The target is a DUF302 domain-containing protein from Cyanophyceae, possibly just one domain of it. The site is mostly loops, with a little strand and helix alongside, and the binder is an antibody Fv.

Target sequence: MILGRLVATVQRVSRYCLEQMVEVLPYYGVPTGEEITLFDPDILIICLPAPEQLYLQTDKPFILWSELEANFKLPIASNPAELAKMLRQTLQDFN

Starting design: VH: QVHLVQSGAEVKKPGASVKVSCKASGYTFTNYLMHWVRQAPGQRLEWMGWILTYRGDIRYSQKFQDRVTITRDTSASTAYMELSSLRSEDTAVYYCALDTNPLASFTMDIWGQGTMVTVSS VL: DIVMTQSPDSLAVSLGERATINCKSSQNLYNIHFLNYDLAWYQQKPGQPPKLLFYWASTRASGVPDRFSGSGSGTDFTLTISSLQAEDVAVYYCHQSLTPPDTFGGGTKVEIK

In silico complex, binder last:
């Protein structure tokens, strides 16, 4: 599941994920806990800046994406190569 | 429903090391940010570092970077904090705390009971 | 490091009266990635771990009574107890999580007058 404030960013990140042969679900807005349970994604990708009022209580693994700022208090993917690496690491560790 | 249970109180001599455990129950040890925070008697809380439990990514406070080691055992749902080269000023209660919403709030909403570490000179 | 300065260090308030706790940060706490202030409040009672009261400066955590309110922006933040109860006797800490290392205020001890 791919979240973000900017539709174009979500669409670019969705394309990068498809190139990694993973199923993608772009989501525009803030999903509820019930929606996350229903969709049951293996991983969340949060495109920064985050959607307004983003507050998620979930046990799903996540990756942060930023095209403008790579330095953040948590690990960030800022290019398709870093995203691909984080996807493989996260999906292998989750399984 | 998520609970953090820490290892018991310890008394150490200067120059020794201490390893505090923090066992999580009621969730999969996969997606939360776990912090280590200490509090010397009568003092403010002091952040030591965090670990992302699902990937094992770690950030240390620069103050502790040379003496602290944070690790996890995903199969046991347990995190560990080891502090080496202990001094009397390391006498404190050591807490583990979870950020259960690391995507937004960046807060510590679930806390362990604390582990008293006494370093006697 | 971001310095967090609380005032007052201690506060004695009669039951049912208002308690006001101030926290000042050495830098603006606005998070441009999440469009919120990375400022939280914790309550700590003797012999207990801290309990989260507020995040994003003004958002109440689950189970926190309505008499508590958080406010502020930029570098200046306030925790208010509109009508002090006996169970509110504690030390209160502000916390910034914008820039590592996370830092806490020196605490404000609230007592019954």
């Amino acid at each position: 599941m791919i979240l973000g404030r900017l539709v174009a960013t979500v669409q670019r990140v969705s394309r990068y994920c498809l190139e990694q042969m993973v199923e993608v679900l772009p989501y525009y807005g803030v999903p509820t806990g019930e929606e996350i349970t229903l969709f049951d994604p293996d991983i969340l990708i949060i495109c920064l800046p985050a959607p307004e009022q983003l507050y998620l209580q979930t046990d799903k693994p996540f990756i942060l994406w930023s095209e403008l700022e790579a330095n953040f208090k948590l690990p960030i993917a800022s290019n398709p190569a870093e995203l691909a690496k984080m996807l493989r690491q996260t999906l292998q560790d989750f399984n | 429903q998520v609970h953090l249970v820490q290892s018991g109180a310890e008394v150490k001599k200067p120059g020794a090391s201490v390893k505090v455990s923090c066992k999580a129950s009621g969730y999969t040890f996969t997606n939360y940010l776990m912090h280590w925070v200490r509090q010397a008697p009568g003092q403010r809380l002091e952040w030591m570092g965090w670990i992302l439990t699902y990937r094992g990514d770690i950030r240390y406070s620069q103050k502790f970077q040379d003496r602290v080691t944070i690790t996890r055992d995903t199969s046991a749902s347990t995190a560990y904090m080891e502090l080496s080269s202990l001094r009397s000023e390391d006498t404190a209660v050591y807490y583990c705390a979870l950020d259960t919403n690391p995507l937004a709030s960046f807060t510590m909403d679930i806390w362990g009971q604390g582990t008293m570490v006494t370093v006697s000179s | 490091d971001i310095v967090m300065t609380q005032s007052p260090d201690s506060l004695a308030v009669s039951l049912g009266e208002r308690a006001t706790i101030n926290c000042k940060s050495s830098q603006n706490l606005y998070n441009i990635h999440f469009l919120n202030y990375d400022l939280a409040w914790y309550q700590q009672k003797p012999g207990q771990p801290p309990k989260l009261l507020f995040y994003w400066a003004s958002t109440r955590a689950s189970g926190v009574p309505d008499r508590f309110s958080g406010s502020g922006s930029g570098t200046d933040f306030t925790l208010t107890i509109s009508s002090l109860q006996a169970e509110d006797v504690a030390v209160y800490y502000c916390h910034q999580s914008l820039t590592p290392p996370d830092t806490f205020g020196g605490g404000t001890k609230v007592e019954i007058k």

Every structure here, and every gain or loss in binding, is a computational prediction that no measurement has confirmed. Heavy- and light-chain residues are marked H: and L:, target residues have no prefix, and numbering runs sequentially along each chain. Each step modifies the best design so far, the template.

## Step 1: Across both chains

H:Y54 lies against P61, F62 and T90, H:A104 against Y55, and L:H33 against L48 and F72, while H:T100 has no steady partner. If we swap in H:Y54->Q + H:T100->P + H:A104->S + L:H33->Y, does the binder hold on any differently?

Yes, it is predicted to hold on better, and this becomes the template. H:Q54 and H:S104 hydrogen-bond to the backbone of D59 and L54 respectively, and H:P100 meets Q57. L:Y33 adds packing against L68 and bonds to the backbone of E69 and N71. Tyrosine plausibly suits a loop offering both greasy side chains and free backbone, though the four changes share the credit.

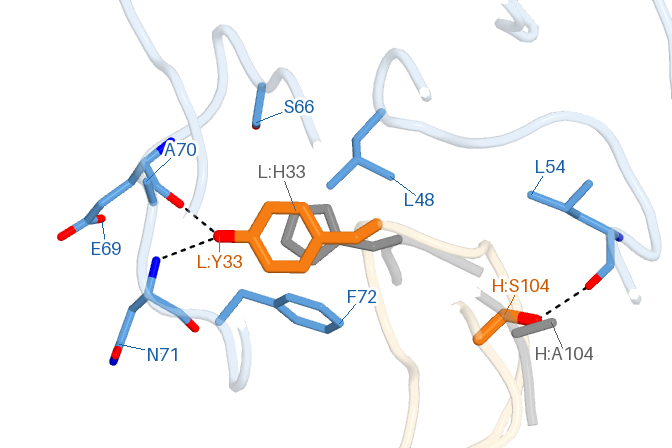
L:H33->Y and H:A104->S near L48, L54, E69 and F72, with old side chains gray, new ones orange and target residues blue. Only one of the repeated predictions is pictured each time, with dashes for its possible hydrogen bonds; the discussion ignores those that don't recur across predictions.

## Step 2: Late in CDR-H3

H:T107 makes no steady contact with the target. Would ordering H:T107->G give us a better binder?

Yes, a better one by prediction, and it is the new template. Glycine makes no contact either, but H:N31 gains F62 and H:R59 gains K73, while H:S104 loses its bond. Extra backbone freedom may let the loops settle differently.

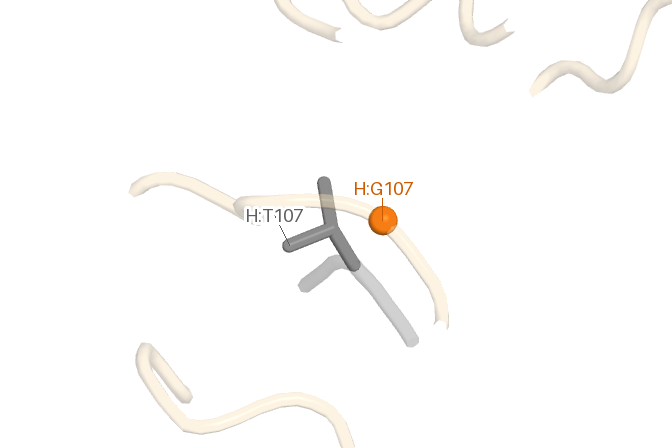
H:T107->G, with no target residue close enough to draw.

## Step 3: The first loop of each chain

H:F29 rests on Q57, T58 and D59, H:L33 grazes K73, and L:F34 covers L48, A50 and F72. Is complex formation favored or disfavored by H:F29->V + H:L33->W + L:F34->L?

Strongly disfavored, in the model. H:W33 reaches K73 and L74, but H:V29 loses D59 and L:L34 only brushes A50. The smaller side chains probably cannot cover what the rings did.

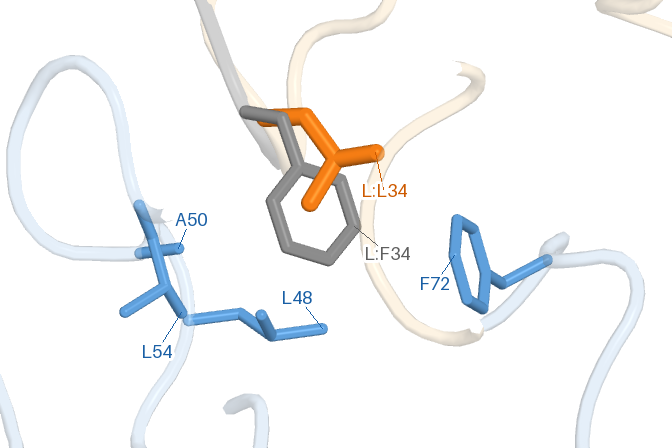
L:F34->L beside L48, A50, L54 and F72.

## Step 4: CDR-H3 and a tyrosine

H:S104 skims L54, H:G107 has no partner, and L:Y33 bonds to the backbone of E69 and N71. After H:S104->D + H:G107->A + L:Y33->F, does binding go down?

Yes, predicted binding falls sharply. H:D104 meets Y55, and H:A107 stays out of contact. L:F33 still packs well but has no hydroxyl for those bonds, which may be part of the cost.

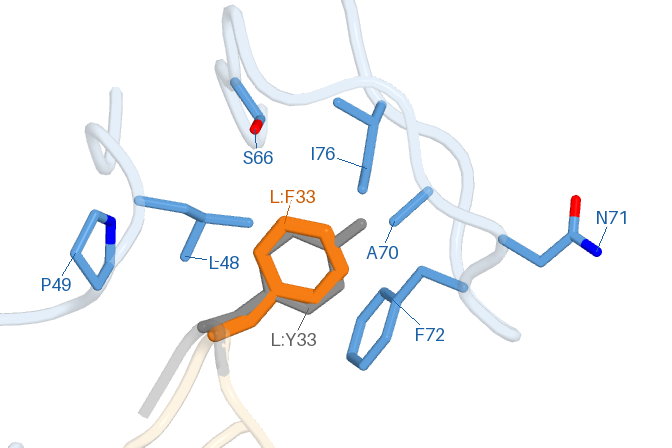
L:Y33->F among L48, A70, N71 and F72.

## Step 5: Around K73 and L74

H:L52 touches L74, H:R59 bonds to the K73 backbone, H:S104 skims L54 and H:F106 rests on Y55. Does swapping in H:L52->I + H:R59->F + H:S104->T + H:F106->H alter the hold?

Yes, the modelled hold is much weaker. The other replacements keep their partners, but H:F59 cannot donate arginine's hydrogen bond, and H:F29 comes off Q57 through D59. Either loss could contribute.

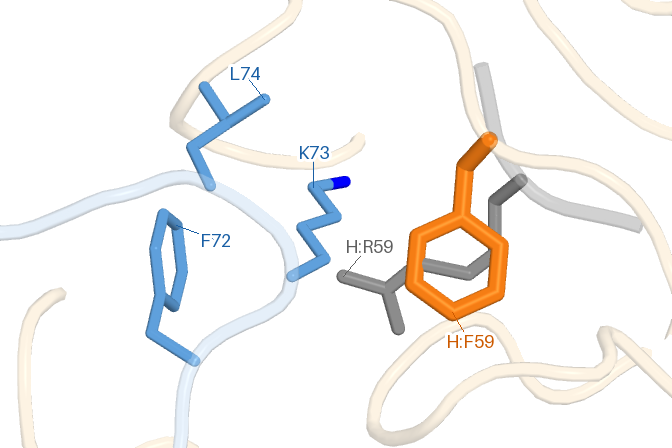
H:R59->F next to F72, K73 and L74.

## Step 6: A CDR-H3 proline

H:P102 only just reaches K73 and L74. Would H:P102->V be a better binder to order?

No, it is expected to be far worse. Valine gains F62 and a backbone bond to K73, while H:N31 loses its bond to D59. Proline probably matters for the loop shape it enforces.

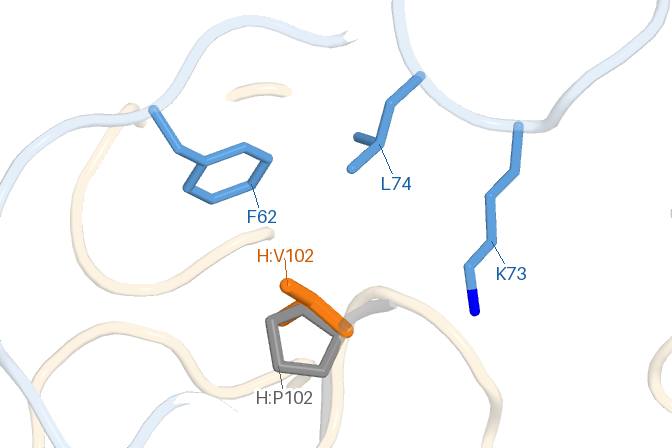
H:P102->V near F62, K73 and L74.

## Step 7: Charges in CDR-H2

H:T53 has no steady contact, H:D57 touches L74 and H:F106 lies on Y55. Do H:T53->R + H:D57->E + H:F106->M favor or disfavor the complex?

They favor it in the prediction, giving us a new template. H:M106 keeps Y55, and neither H:R53 nor H:E57 holds a contact. Elsewhere, H:T30 now packs against D59 and H:R55 bonds to T90, so the benefit may be indirect.

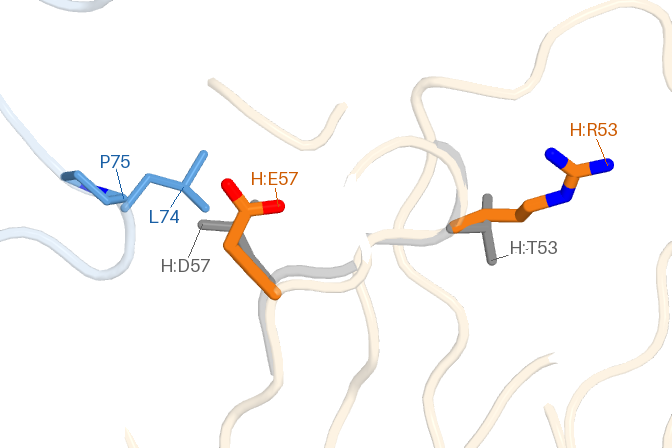
H:D57->E and H:T53->R, with L74 and P75.

## Step 8: Nonpolar contacts and an asparagine

H:L33 grazes K73, H:N101 bonds to the L54 backbone, H:L103 sits against I46, F62 and L64, and L:Y33 spans L48, L68, A70 and F72. Does binding drop with H:L33->I + H:N101->R + H:L103->I + L:Y33->L?

Yes, steeply, as computed. H:I33 finds L74, and H:R101 lies along Y55 through Q57 without the old bond. H:I103 loses L64, and L:L33 loses L68 and the bond to E69. Shape seems to matter as well as greasiness.

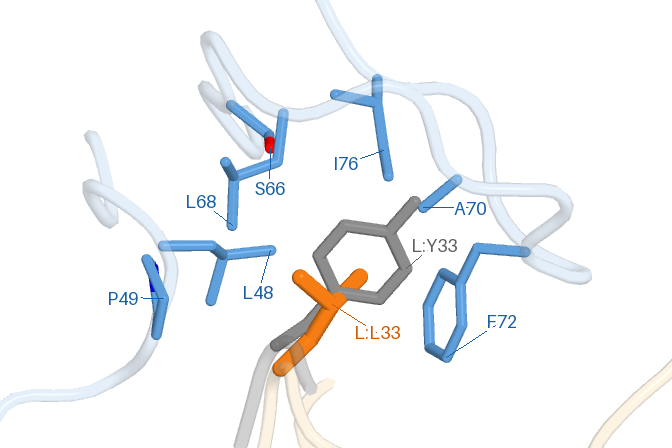
L:Y33->L among L48, L68, A70 and F72.

## Step 9: The edges of the site

H:T30 hydrogen-bonds to D59, H:S104 skims L54 and L:W56 leans on Q53. Is the grip any different with H:T30->R + H:S104->V + L:W56->T?

Yes, it is predicted to loosen, and the pose shifts. H:V104 packs on L54 and Y55, but L:T56 loses contact and H:R30 goes to F94 rather than pairing with D59. Short, polar threonine may fit D59 better.

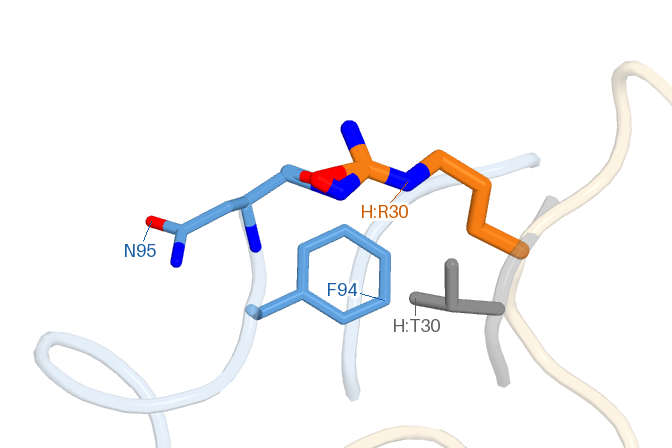
H:T30->R near F94 and N95, with the old binder laid onto the new pose.

## Step 10: Center and flanks

H:F29 and H:T30 meet D59, H:L103 meets I46, F62 and L64, and L:F34 covers L48, A50, L54 and F72. Would ordering H:F29->L + H:T30->K + H:L103->D + L:F34->Y get us a better binder?

No, the prediction is far worse, with no reliable placement to read contacts from. Putting aspartate's charge on a hydrophobic patch is one likely problem.

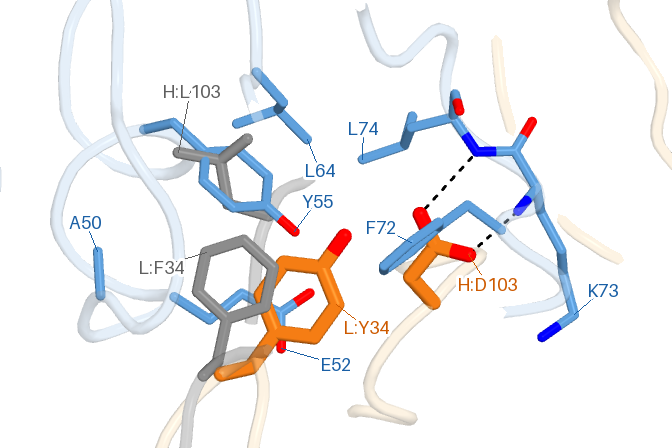
L:F34->Y and H:L103->D, with A50, L64, F72 and L74.

## Step 11: A CDR-H1 asparagine

H:N31 bonds to the backbone of T58, D59 and K60 and touches F62. Is the complex favored or disfavored by H:N31->R?

Heavily disfavored, according to the model. Arginine bonds to Y55 and L56 instead, and neighboring H:F29 and H:T30 lose packing. A compact amide seems to match this stretch of backbone where a long side chain overshoots.

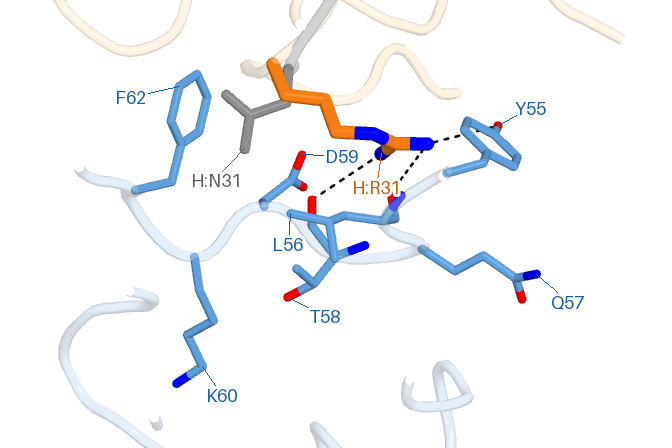
H:N31->R beside the stretch from Y55 to K60, and F62.

## Step 12: Three aromatics

H:F29 rests on Q57 through D59, L:F34 on L48, A50, L54 and F72, and L:W56 on Q53. Does binding fall after H:F29->N + L:F34->Y + L:W56->H?

Yes, it is predicted to fall a long way. H:N29 trades its packing for a bond to the L56 backbone, L:Y34 loses L54 and L:H56 loses Q53. More polar replacements apparently fail to make up for the lost packing.

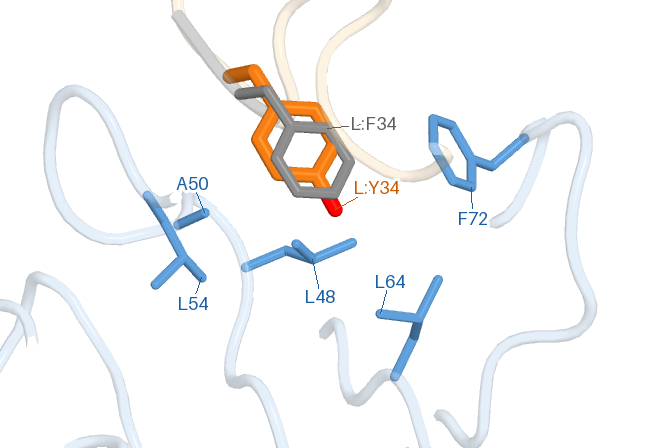
L:F34->Y near L48, A50, L54 and F72.

## Step 13: Around the rim

H:Y27, L:N31 and L:N36 brush Y55, F72 and Q53 respectively, and H:R59 bonds to the K73 backbone. Does the hold change with H:Y27->W + H:R59->A + L:N31->S + L:N36->D?

Yes, the computed hold is far weaker. H:W27 still only brushes Y55, and the other three lose touch. As in step 5, giving up arginine's bond to K73 is a plausible contributor.

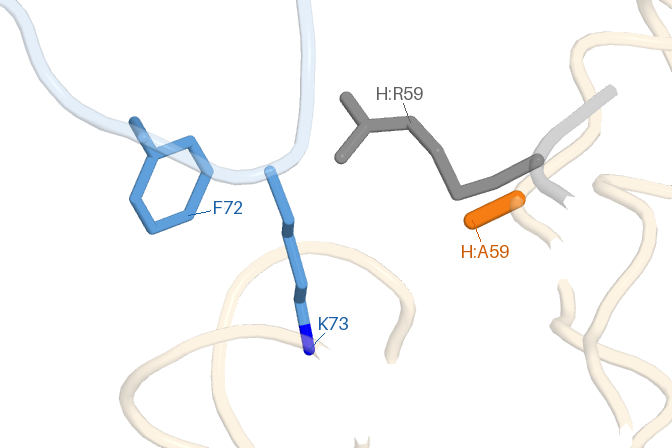
H:R59->A beside F72 and K73.

## Step 14: Proline, glycine and tyrosine

H:P102 now rests on F62, H:G107 has no partner, and L:Y33 spans L48, L68, A70 and F72. Is H:P102->Y + H:G107->L + L:Y33->N a better binder to order?

No, it is expected to be much worse. H:Y102 moves to Y55 and Q57, and H:L107 makes no contact. L:N33 bonds to S66 but, of the old packing, keeps only L48. Both the lost ring and an altered CDR-H3 shape could matter.

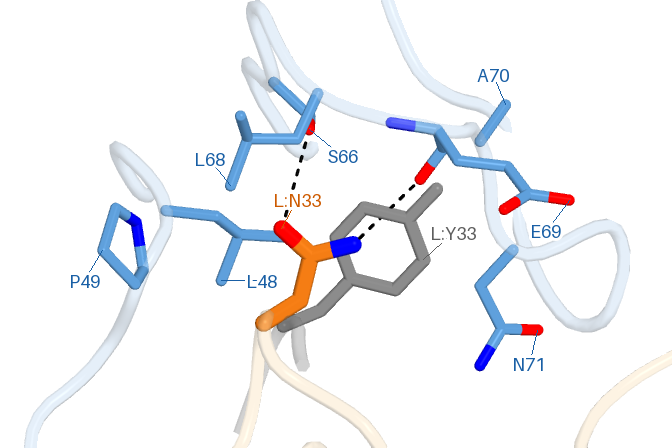
L:Y33->N among L48, S66, L68 and A70.

## Step 15: Four loops

H:F29 lies along Q57 through D59, H:N101 bonds to the L54 backbone, L:F34 covers the L48 and F72 patch, and L:P100 grazes K73. Do H:F29->L + H:N101->T + L:F34->K + L:P100->F favor complex formation?

No, the model strongly disfavors it and finds no dependable pose. Charged lysine is probably a poor match for that nonpolar patch, though it is one of four changes.

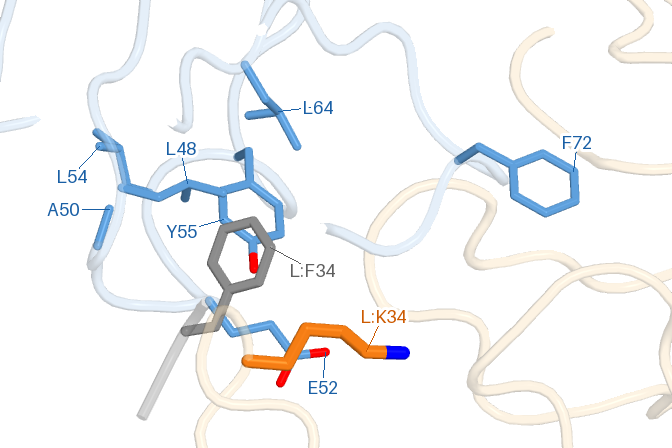
L:F34->K near L48, A50, L54 and F72.

## Step 16: Neighbors in CDR-L1

H:Q54 meets D59 and F94, H:S104 skims L54, L:I32 brushes P49 and L68, and L:Y33 packs on L48, L68, A70 and F72. Does binding decline with H:Q54->N + H:S104->G + L:I32->Y + L:Y33->K?

Yes, predicted binding drops greatly, and the placement is too uncertain to interpret. Losing the tyrosine ring is a reasonable suspect.

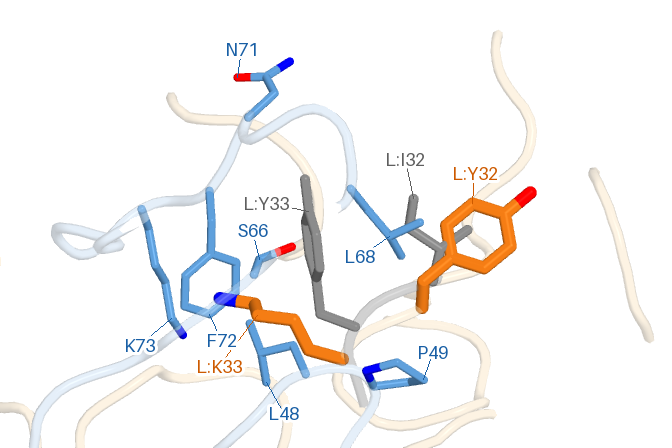
L:Y33->K and L:I32->Y near L48, P49, L68 and F72, with the variant laid onto the earlier design's pose.

## Step 17: Size and charge

H:Y27 brushes Y55, H:F29 rests on Q57 through D59, H:L103 sits against I46, F62 and L64, and L:I32 skims P49 and L68. If we swap in H:Y27->E + H:F29->I + H:L103->Y + L:I32->K, does the grip change?

Yes, it is predicted to weaken severely, again without a trustworthy pose. Tyrosine may fit leucine's space poorly, but no contacts are available to settle that.

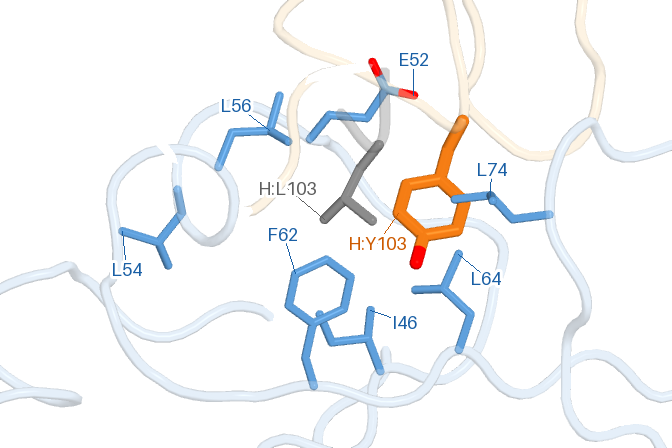
H:L103->Y among I46, L56, F62 and L64.

## Step 18: Polar heavy-chain contacts

H:N31 bonds to the backbone from T58 to K60, H:R55 bonds to T90 and forms a salt bridge with D93, and H:S105 grazes K73. Would ordering H:N31->Y + H:R55->I + H:S105->T give us a better binder?

No, a far worse one by prediction. H:Y31 packs on T58 and D59 without bonding, H:I55 turns to F62 and L74, and H:T105 still grazes K73. Packing seems a poor substitute for these polar links.

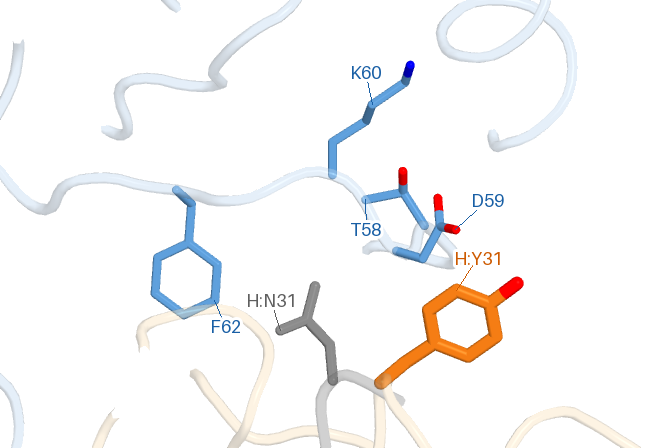
H:N31->Y beside T58, D59, K60 and F62.

## What the target wants

The best design comes from step 7 and carries the changes from steps 1, 2 and 7. It has a confidently modelled interface and is predicted to bind far better than the start.

Final design: VH: QVHLVQSGAEVKKPGASVKVSCKASGYTFTNYLMHWVRQAPGQRLEWMGWILRQRGEIRYSQKFQDRVTITRDTSASTAYMELSSLRSEDTAVYYCALDPNPLSSMGMDIWGQGTMVTVSS VL: DIVMTQSPDSLAVSLGERATINCKSSQNLYNIYFLNYDLAWYQQKPGQPPKLLFYWASTRASGVPDRFSGSGSGTDFTLTISSLQAEDVAVYYCHQSLTPPDTFGGGTKVEIK

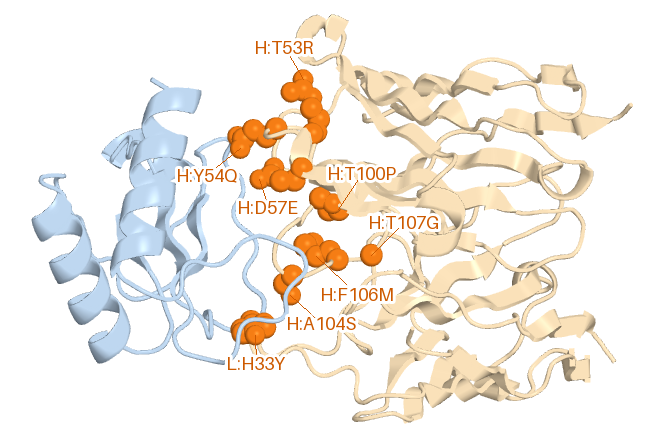
The whole final complex, target pale blue and binder pale orange, with side chains that differ from the start as orange spheres.

The predictions favor matched shapes on the nonpolar patches: leucine at H:103 against I46, F62 and L64, and aromatic rings at L:33 and L:34 against L48 and F72. Tyrosine at L:33 also bonds to the E69 backbone, while phenylalanine suits L:34.

Along Q57 to K60, they favor the ring of H:F29 followed by small hydrogen-bonding side chains, H:T30 and H:N31. Arginines at H:55 and H:59 supply the reach to bond with T90, D93 and the K73 backbone. In CDR-H3, H:P102 and H:G107 appear to work through loop shape.

The predictions argue against charges on the hydrophobic patches, shrinking the contacting rings, and lengthening H:N31. The evidence is clearest at H:31, H:102 and H:107, each changed alone. The other preferences are inferred from changes made together.